The target was the putative HTH-type transcriptional regulator YvdT from Oceanobacillus.

Target sequence: MARISNKKELILESAYQIFKEKGLEDTRVSQIVKKAGIAQGTFYLYYNSKMDVLPDLAQQIISNYTQYLTEHGDIEAGLDANLRLAIDRIFEVNQEDRTIPSIVYAGITRSGDIDKWKVIYRPLYDLIADYLKAAKANGEIREDIHPDYYSEFVISLIESTARGLILFQHSPEEVEKYKEELSSFILNAVSWTPIKVI

Starting nanobody (VHH), numbered sequentially along the chain: QLQLVESGGGLVQPGGSLRLSCAASGFFIYFFTMAWVRQPHGKGLEYIATISFLGSEKWYSDSVKGRFTISRDNAKNTLYLQMNSLKPEDTAMYYCARLSNDDNTLEIDYKGQGTQVTVSS

Backbone model:
């Protein structure tokens, strides 16, 4: 029978399973290495702590959003359609697996490697920025929109809303209402004449 | 509710090809090592192919190496098995499986209902 020989993959897969079973706070490195079938010293060749594992797990989550939107999105379908696709996917992923908000949120706030997190998110931000650039070129949105800034705002709003829905245990009907309101909020923010700041 | 639903099985002549698909629901495959296993009638389960969760490692049993290819599409949440140069001894029920590693031993964590592959003249 085949075995996984890549130690980093063994650690990541095992860490995810232990996080899912016990939660982040109750997970110990000893549990991860026991599940992976490796020595504890081998873990420390790759990671300094359980928290340092989180960016690499999050890479799988965030890259999956980008891959999904690349495969199912259509820049010619317009901003509304692609924004709804992003909202639907990110909400779906967070609702299917409650471990995901913990990995992403705790990883950003507690692991401390901010430059790595920027690299993880960059392809997703760039994809959303491309939707905004196309919408701007087609006259769908205001000319004063800055796609590189707004792509970060859009993703941050979607993820924060998805996390909040899990935390407060909203009904499926309420979740659908939040998706509609969030899409409307974002679209109106880019389609209307900006309010001048004095 | 976890589900693994296999499709693509059927009757094929020796030397033919089939492509099996496995649609996962209730979880995302991108955190799991996935496998195809088969059970010939009246025999035990045989692991035939595995693919690591990052996709960096694939394993094949000697009975299928060079003829079968495992692949995954994490965005579609789907596992595939391309079967070429099929032989009568490949006749079996084919199952998609999610594996769990416990002390460096891969064990079936969850298995689908299977799809029948029959290779005969």

All structures and binding effects described here came from computation rather than measurement.

The first candidate carried L106→F, replacing a binder leucine that rested against target A2 and I4. The predicted outcome for binding was an improvement, and this candidate became the template, the best design so far and the basis for further replacements. F106 kept target I4, left A2 and reached L10 and E13, while binder N104 gained contacts with target I4 and L10. The larger ring probably bridged the target's N-terminal loop and the adjoining helix more fully.

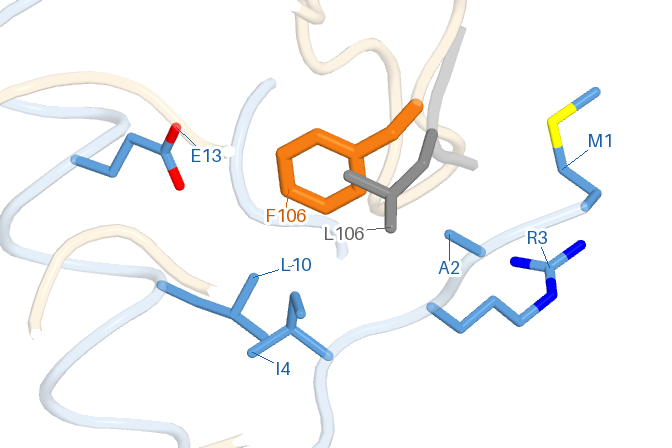
L106→F beside target I4, L10 and E13, with the old side chain gray, the new one orange and target residues blue. Dashes in these pictures mark polar contacts in a single prediction; only those that persist from model to model count as bonds in the text.

S100→N altered a binder serine that had no stable contact with the target. The bottom line was that predicted binding was unaffected, and the template was kept. N100 formed a hydrogen bond to target K35, but binder F106 lost contact with target E13, so the two effects may have offset each other.

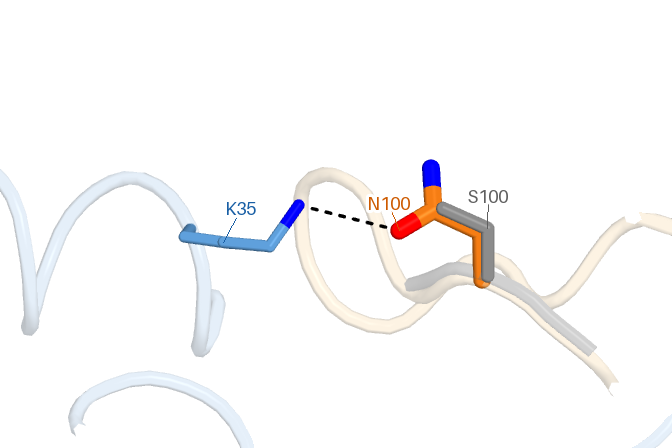
S100→N beside target K35.

D103→G removed the side chain of a binder residue whose backbone was hydrogen-bonded to that of target K35. The replacement was predicted to make the nanobody bind better and was carried forward. The backbone bond survived; binder W59 gained contact with target A2, while binder N104 and T105 lost contacts with target R3 and M1, respectively. Glycine may have let the loop hold this bond with less strain.

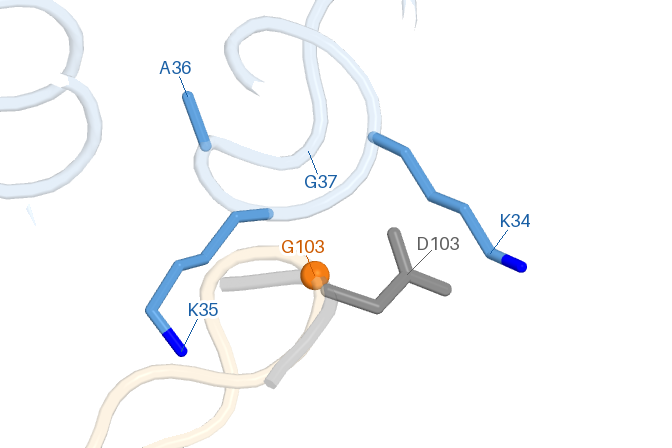
D103→G beside target K34, K35, A36 and G37.

F28→Y added a hydroxyl to a binder ring lying against target V93 and E96. Modelled binding showed a loss relative to the template. Y28 retained both contacts and added a hydrogen bond to target E96, while other contacts shifted, including the departure of binder N104 from target I4 and L10. The new bond perhaps failed to repay the cost of stripping water from the polar groups.

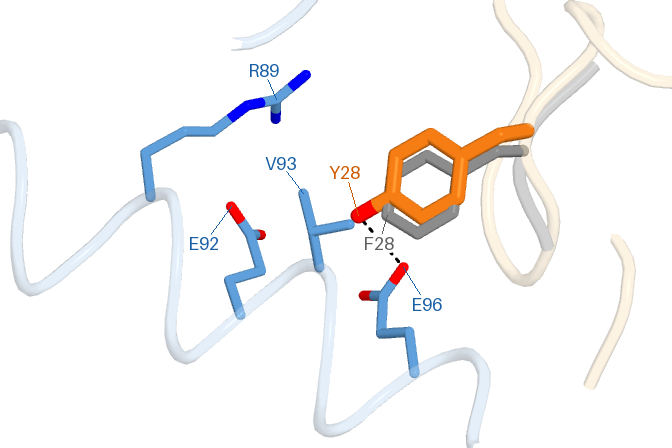
F28→Y beside target R89, E92, V93 and E96.

The next replacement, F31→T, involved a binder ring seated among target Y16, L57, Q60 and I61. The computed outcome for binding was a decline. Of these partners T31 kept only Y16, although its backbone gained a hydrogen bond to target Q17. Threonine was probably too short and polar to cover this largely hydrophobic surface between helices.

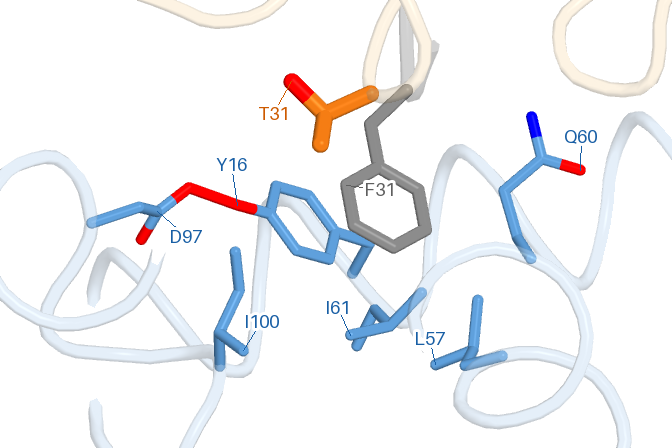
F31→T beside target Y16, L57, Q60 and I61.

T50→H/F53→H changed both a binder threonine touching target A2 and a phenylalanine lying along target E9, L12 and E13. The prediction was for far poorer binding. No reliable bound arrangement emerged, so new contacts could not be assigned. Crowding at position 50 or loss of hydrophobic cover over target L12 could have been responsible, but the replacements were not tested separately.

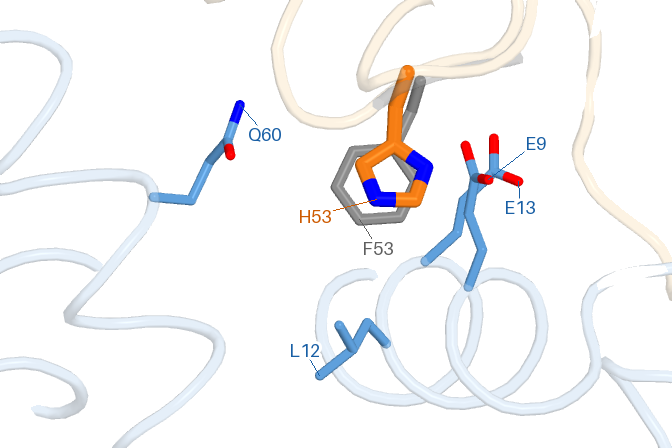
F53→H, with the variant laid onto the earlier design's pose, beside target E9, L12, E13 and Q60.

In T33→N/G55→Y, the binder's original threonine hydrogen-bonded to target E13 through both backbone and side chain, whereas the glycine only grazed target E9. The pair was predicted to make the nanobody bind far worse, and the complex could not be modelled with confidence. Asparagine may have disrupted the bonding to target E13, or tyrosine may not have fitted a turn suited to glycine; neither could be singled out.

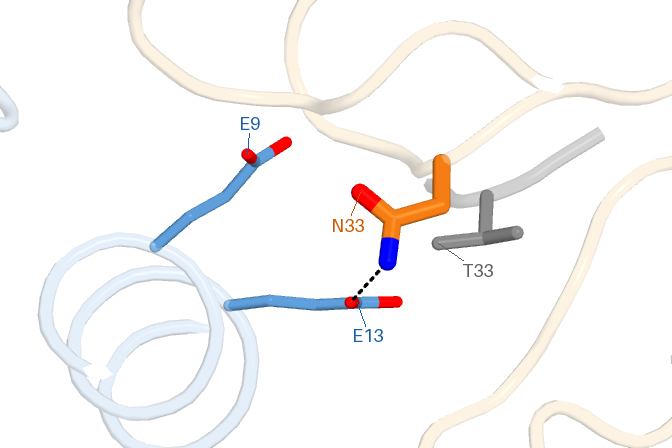
T33→N beside target E9 and E13.

F31→M/N104→D replaced the binder ring contacting target Y16, L57, Q60 and I61, along with an asparagine that touched target L10 and bonded to the I4 backbone. Computed binding showed parity with the template, which was retained. M31 kept target Y16 and I61, D104 had no lasting partner, and binder F53 shifted from target E9 toward L57 and Q60. Methionine plausibly preserved enough hydrophobic bulk, although opposing effects of the two replacements could not be excluded.

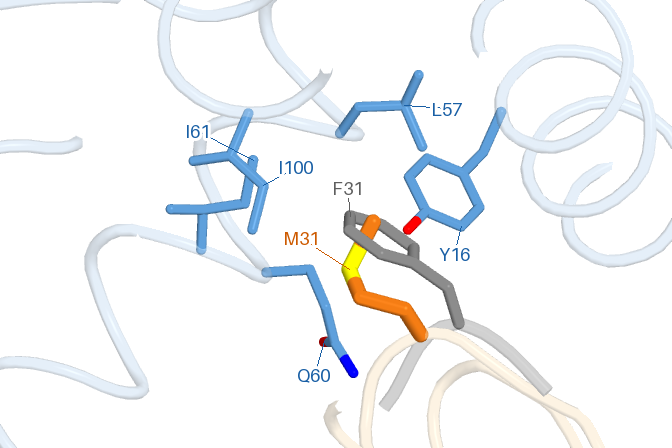
F31→M beside target Y16, L57, Q60 and I61.

S100→N/N104→G changed a binder serine now just within reach of target K35 and the asparagine contacting target I4 and L10. The expected outcome for binding was an improvement, and both replacements entered the template. N100 hydrogen-bonded to target K35, G104 lay lightly against target K35, A36 and G37, and binder N101 moved a hydrogen bond from the backbone of target K35 to that of A36. Since S100→N alone had been neutral on an earlier template, the glycine may have helped the loop settle, either by itself or together with N100.

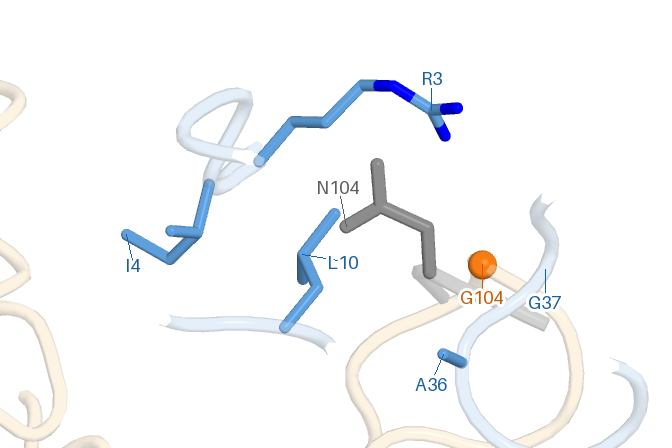
N104→G beside target I4, L10, A36 and G37.

S52→R replaced a binder serine that touched target I4 and hydrogen-bonded to E9. The bottom line was far poorer predicted binding. The candidate could not be placed reliably on the target. Although arginine can pair with glutamate, the space beside target E9 was probably too tight for so long a side chain.

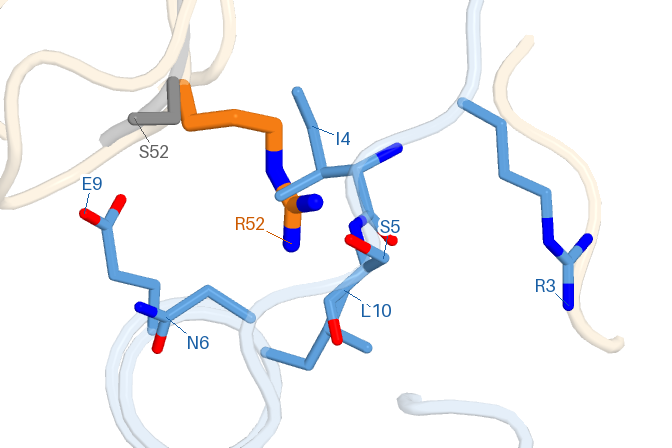
S52→R, with the variant laid onto the earlier design's pose, beside target I4, S5, N6 and E9.

F28→V put a small branched side chain in place of the binder ring on target V93 and E96. In the model, this made the nanobody bind worse. V28 still met target V93 but no longer reached E96. Together with the tyrosine result, this suggested a preference for a large, wholly nonpolar side chain.

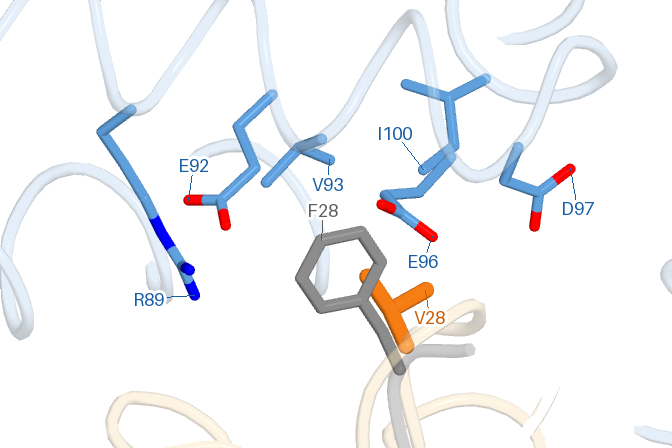
F28→V beside target V93, E96, D97 and I100.

G26→A added a methyl group to a binder residue in marginal contact with target E96. Predicted binding was on a par with the template, and the replacement was not adopted. A26 likewise only brushed target E96, consistent with a position at the rim of the interface.

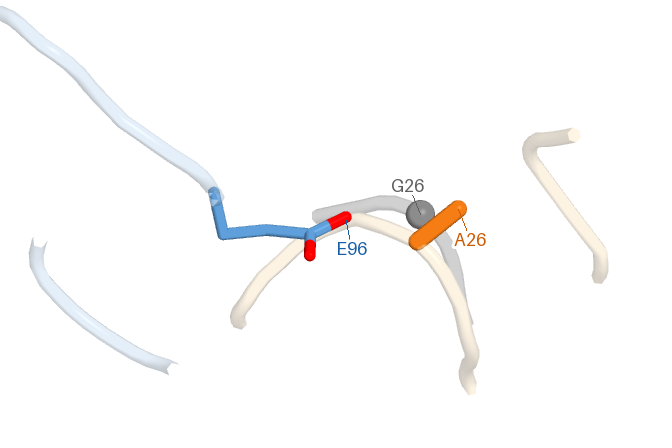
G26→A beside target E96.

E57→K reversed the charge of a binder residue that lay against target I4 and S5 and hydrogen-bonded to the S5 side chain and the backbone of S5 and N6. The modelled outcome for binding was a decline. K57 touched target S5 but made none of these bonds, although binder S56 gained one to target N6. The likely reason was that lysine cannot accept hydrogen bonds from backbone amides as a carboxylate can.

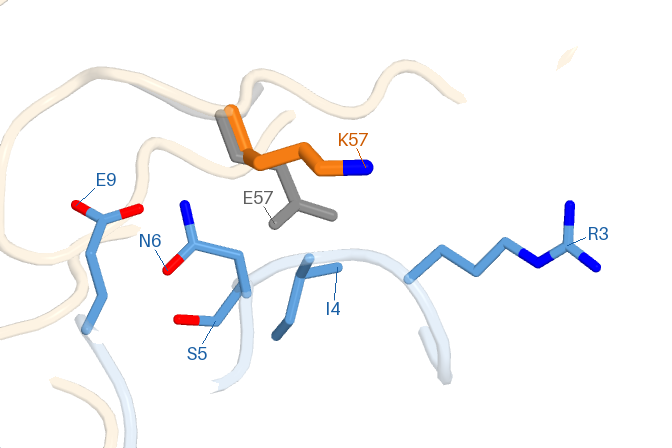
E57→K beside target I4, S5 and N6.

G103→D restored the starting aspartate where the binder's glycine shared a backbone hydrogen bond with target K35. The computed verdict was poorer binding. D103 kept that bond and even formed a salt bridge with target K34, but binder N101 lost its close fit against target A36. In agreement with the earlier D103→G result, backbone freedom appeared to matter more here than a charge pair.

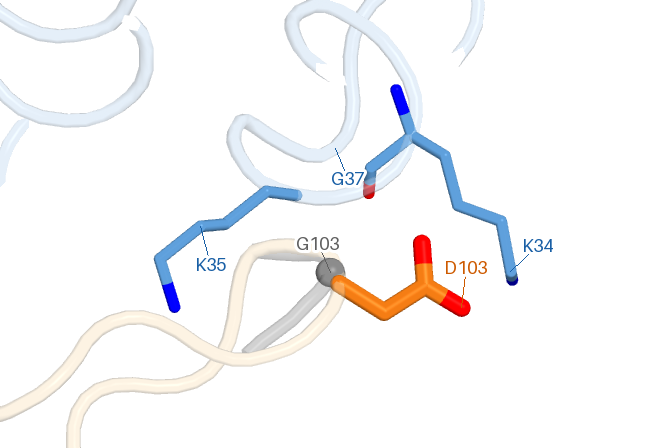
G103→D beside target K34, K35 and G37.

E57→S shortened the binder glutamate that engaged target I4, S5 and N6. This was predicted to make the nanobody bind less well. S57 touched only target I4, and the hydrogen bonds were gone. Because neutral serine and positive lysine both fell short, the site probably needed glutamate's combination of reach and acceptor atoms.

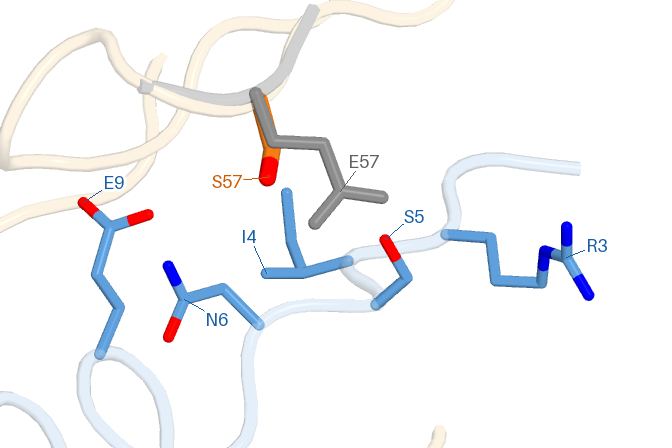
E57→S beside target I4, S5 and N6.

L54→V altered a binder leucine that contacted target E9 and Q60 and bonded to E9 through its backbone. The result for predicted binding was a loss relative to the template. V54 still touched target E9 but lost both the hydrogen bond and the Q60 contact. Leucine's extra length was probably needed to span the two target helices.

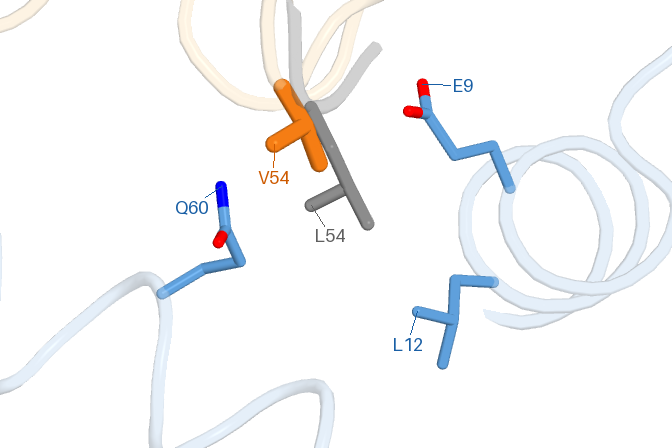
L54→V beside target E9, L12 and Q60.

G55→E placed an acidic side chain on a binder position that only skimmed target E9. The computed outcome for binding was a decline. E55 remained just as peripheral, while binder F28 and F31 gained contact with target I100 and F31 lost target Q60. These contacts did not clearly explain the result; repulsion from target E9 or strain in the binder's turn were possibilities.

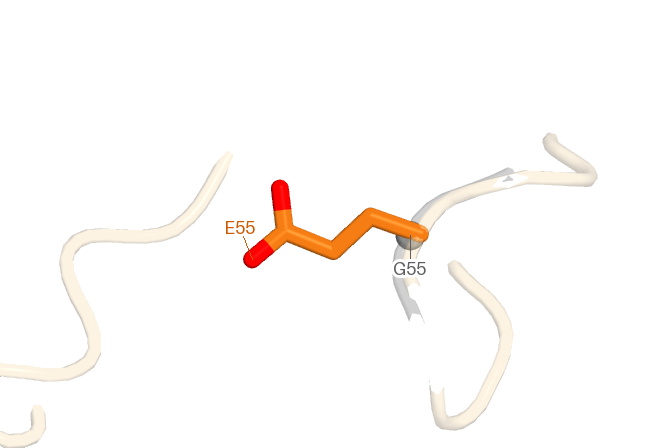
G55→E, with no target residue close enough to be drawn.

The best design overall carried S100→N/D103→G/N104→G/L106→F. It was predicted to bind far better than the starting nanobody, and its interface was modelled with confidence.

Final sequence: QLQLVESGGGLVQPGGSLRLSCAASGFFIYFFTMAWVRQPHGKGLEYIATISFLGSEKWYSDSVKGRFTISRDNAKNTLYLQMNSLKPEDTAMYYCARLNNDGGTFEIDYKGQGTQVTVSS

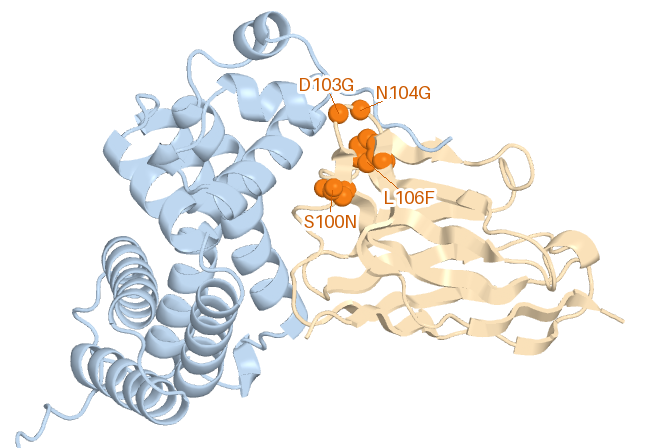
The whole final complex, with the target pale blue, the binder pale orange and side chains that differ from the start as orange spheres.

Overall, the predictions favored large hydrophobic binder side chains along the target's helices: F28 on target V93 and E96, F31 among target Y16, L57 and I61, L54 reaching target Q60, and F106 on target I4 and L10. Methionine appeared tolerable at binder position 31, though only tested in a pair. Polar anchors mattered too, with binder E57 accepting hydrogen bonds from target S5 and N6, and the small binder S52 bonding to target E9. Beside target K35 to G37, the preferred binder loop had glycines at 103 and 104, accompanied by N100. Binder T33 on target E13 and F53 on target L12 seemed worth preserving, although the evidence came from double replacements.

The predictions disfavored shrinking binder positions 28, 31 or 54, adding a hydroxyl at 28, placing arginine at 52, removing the carboxylate at 57, and introducing acidic residues at 55 or 103. An extra hydrogen bond or salt bridge did not by itself ensure better predicted binding.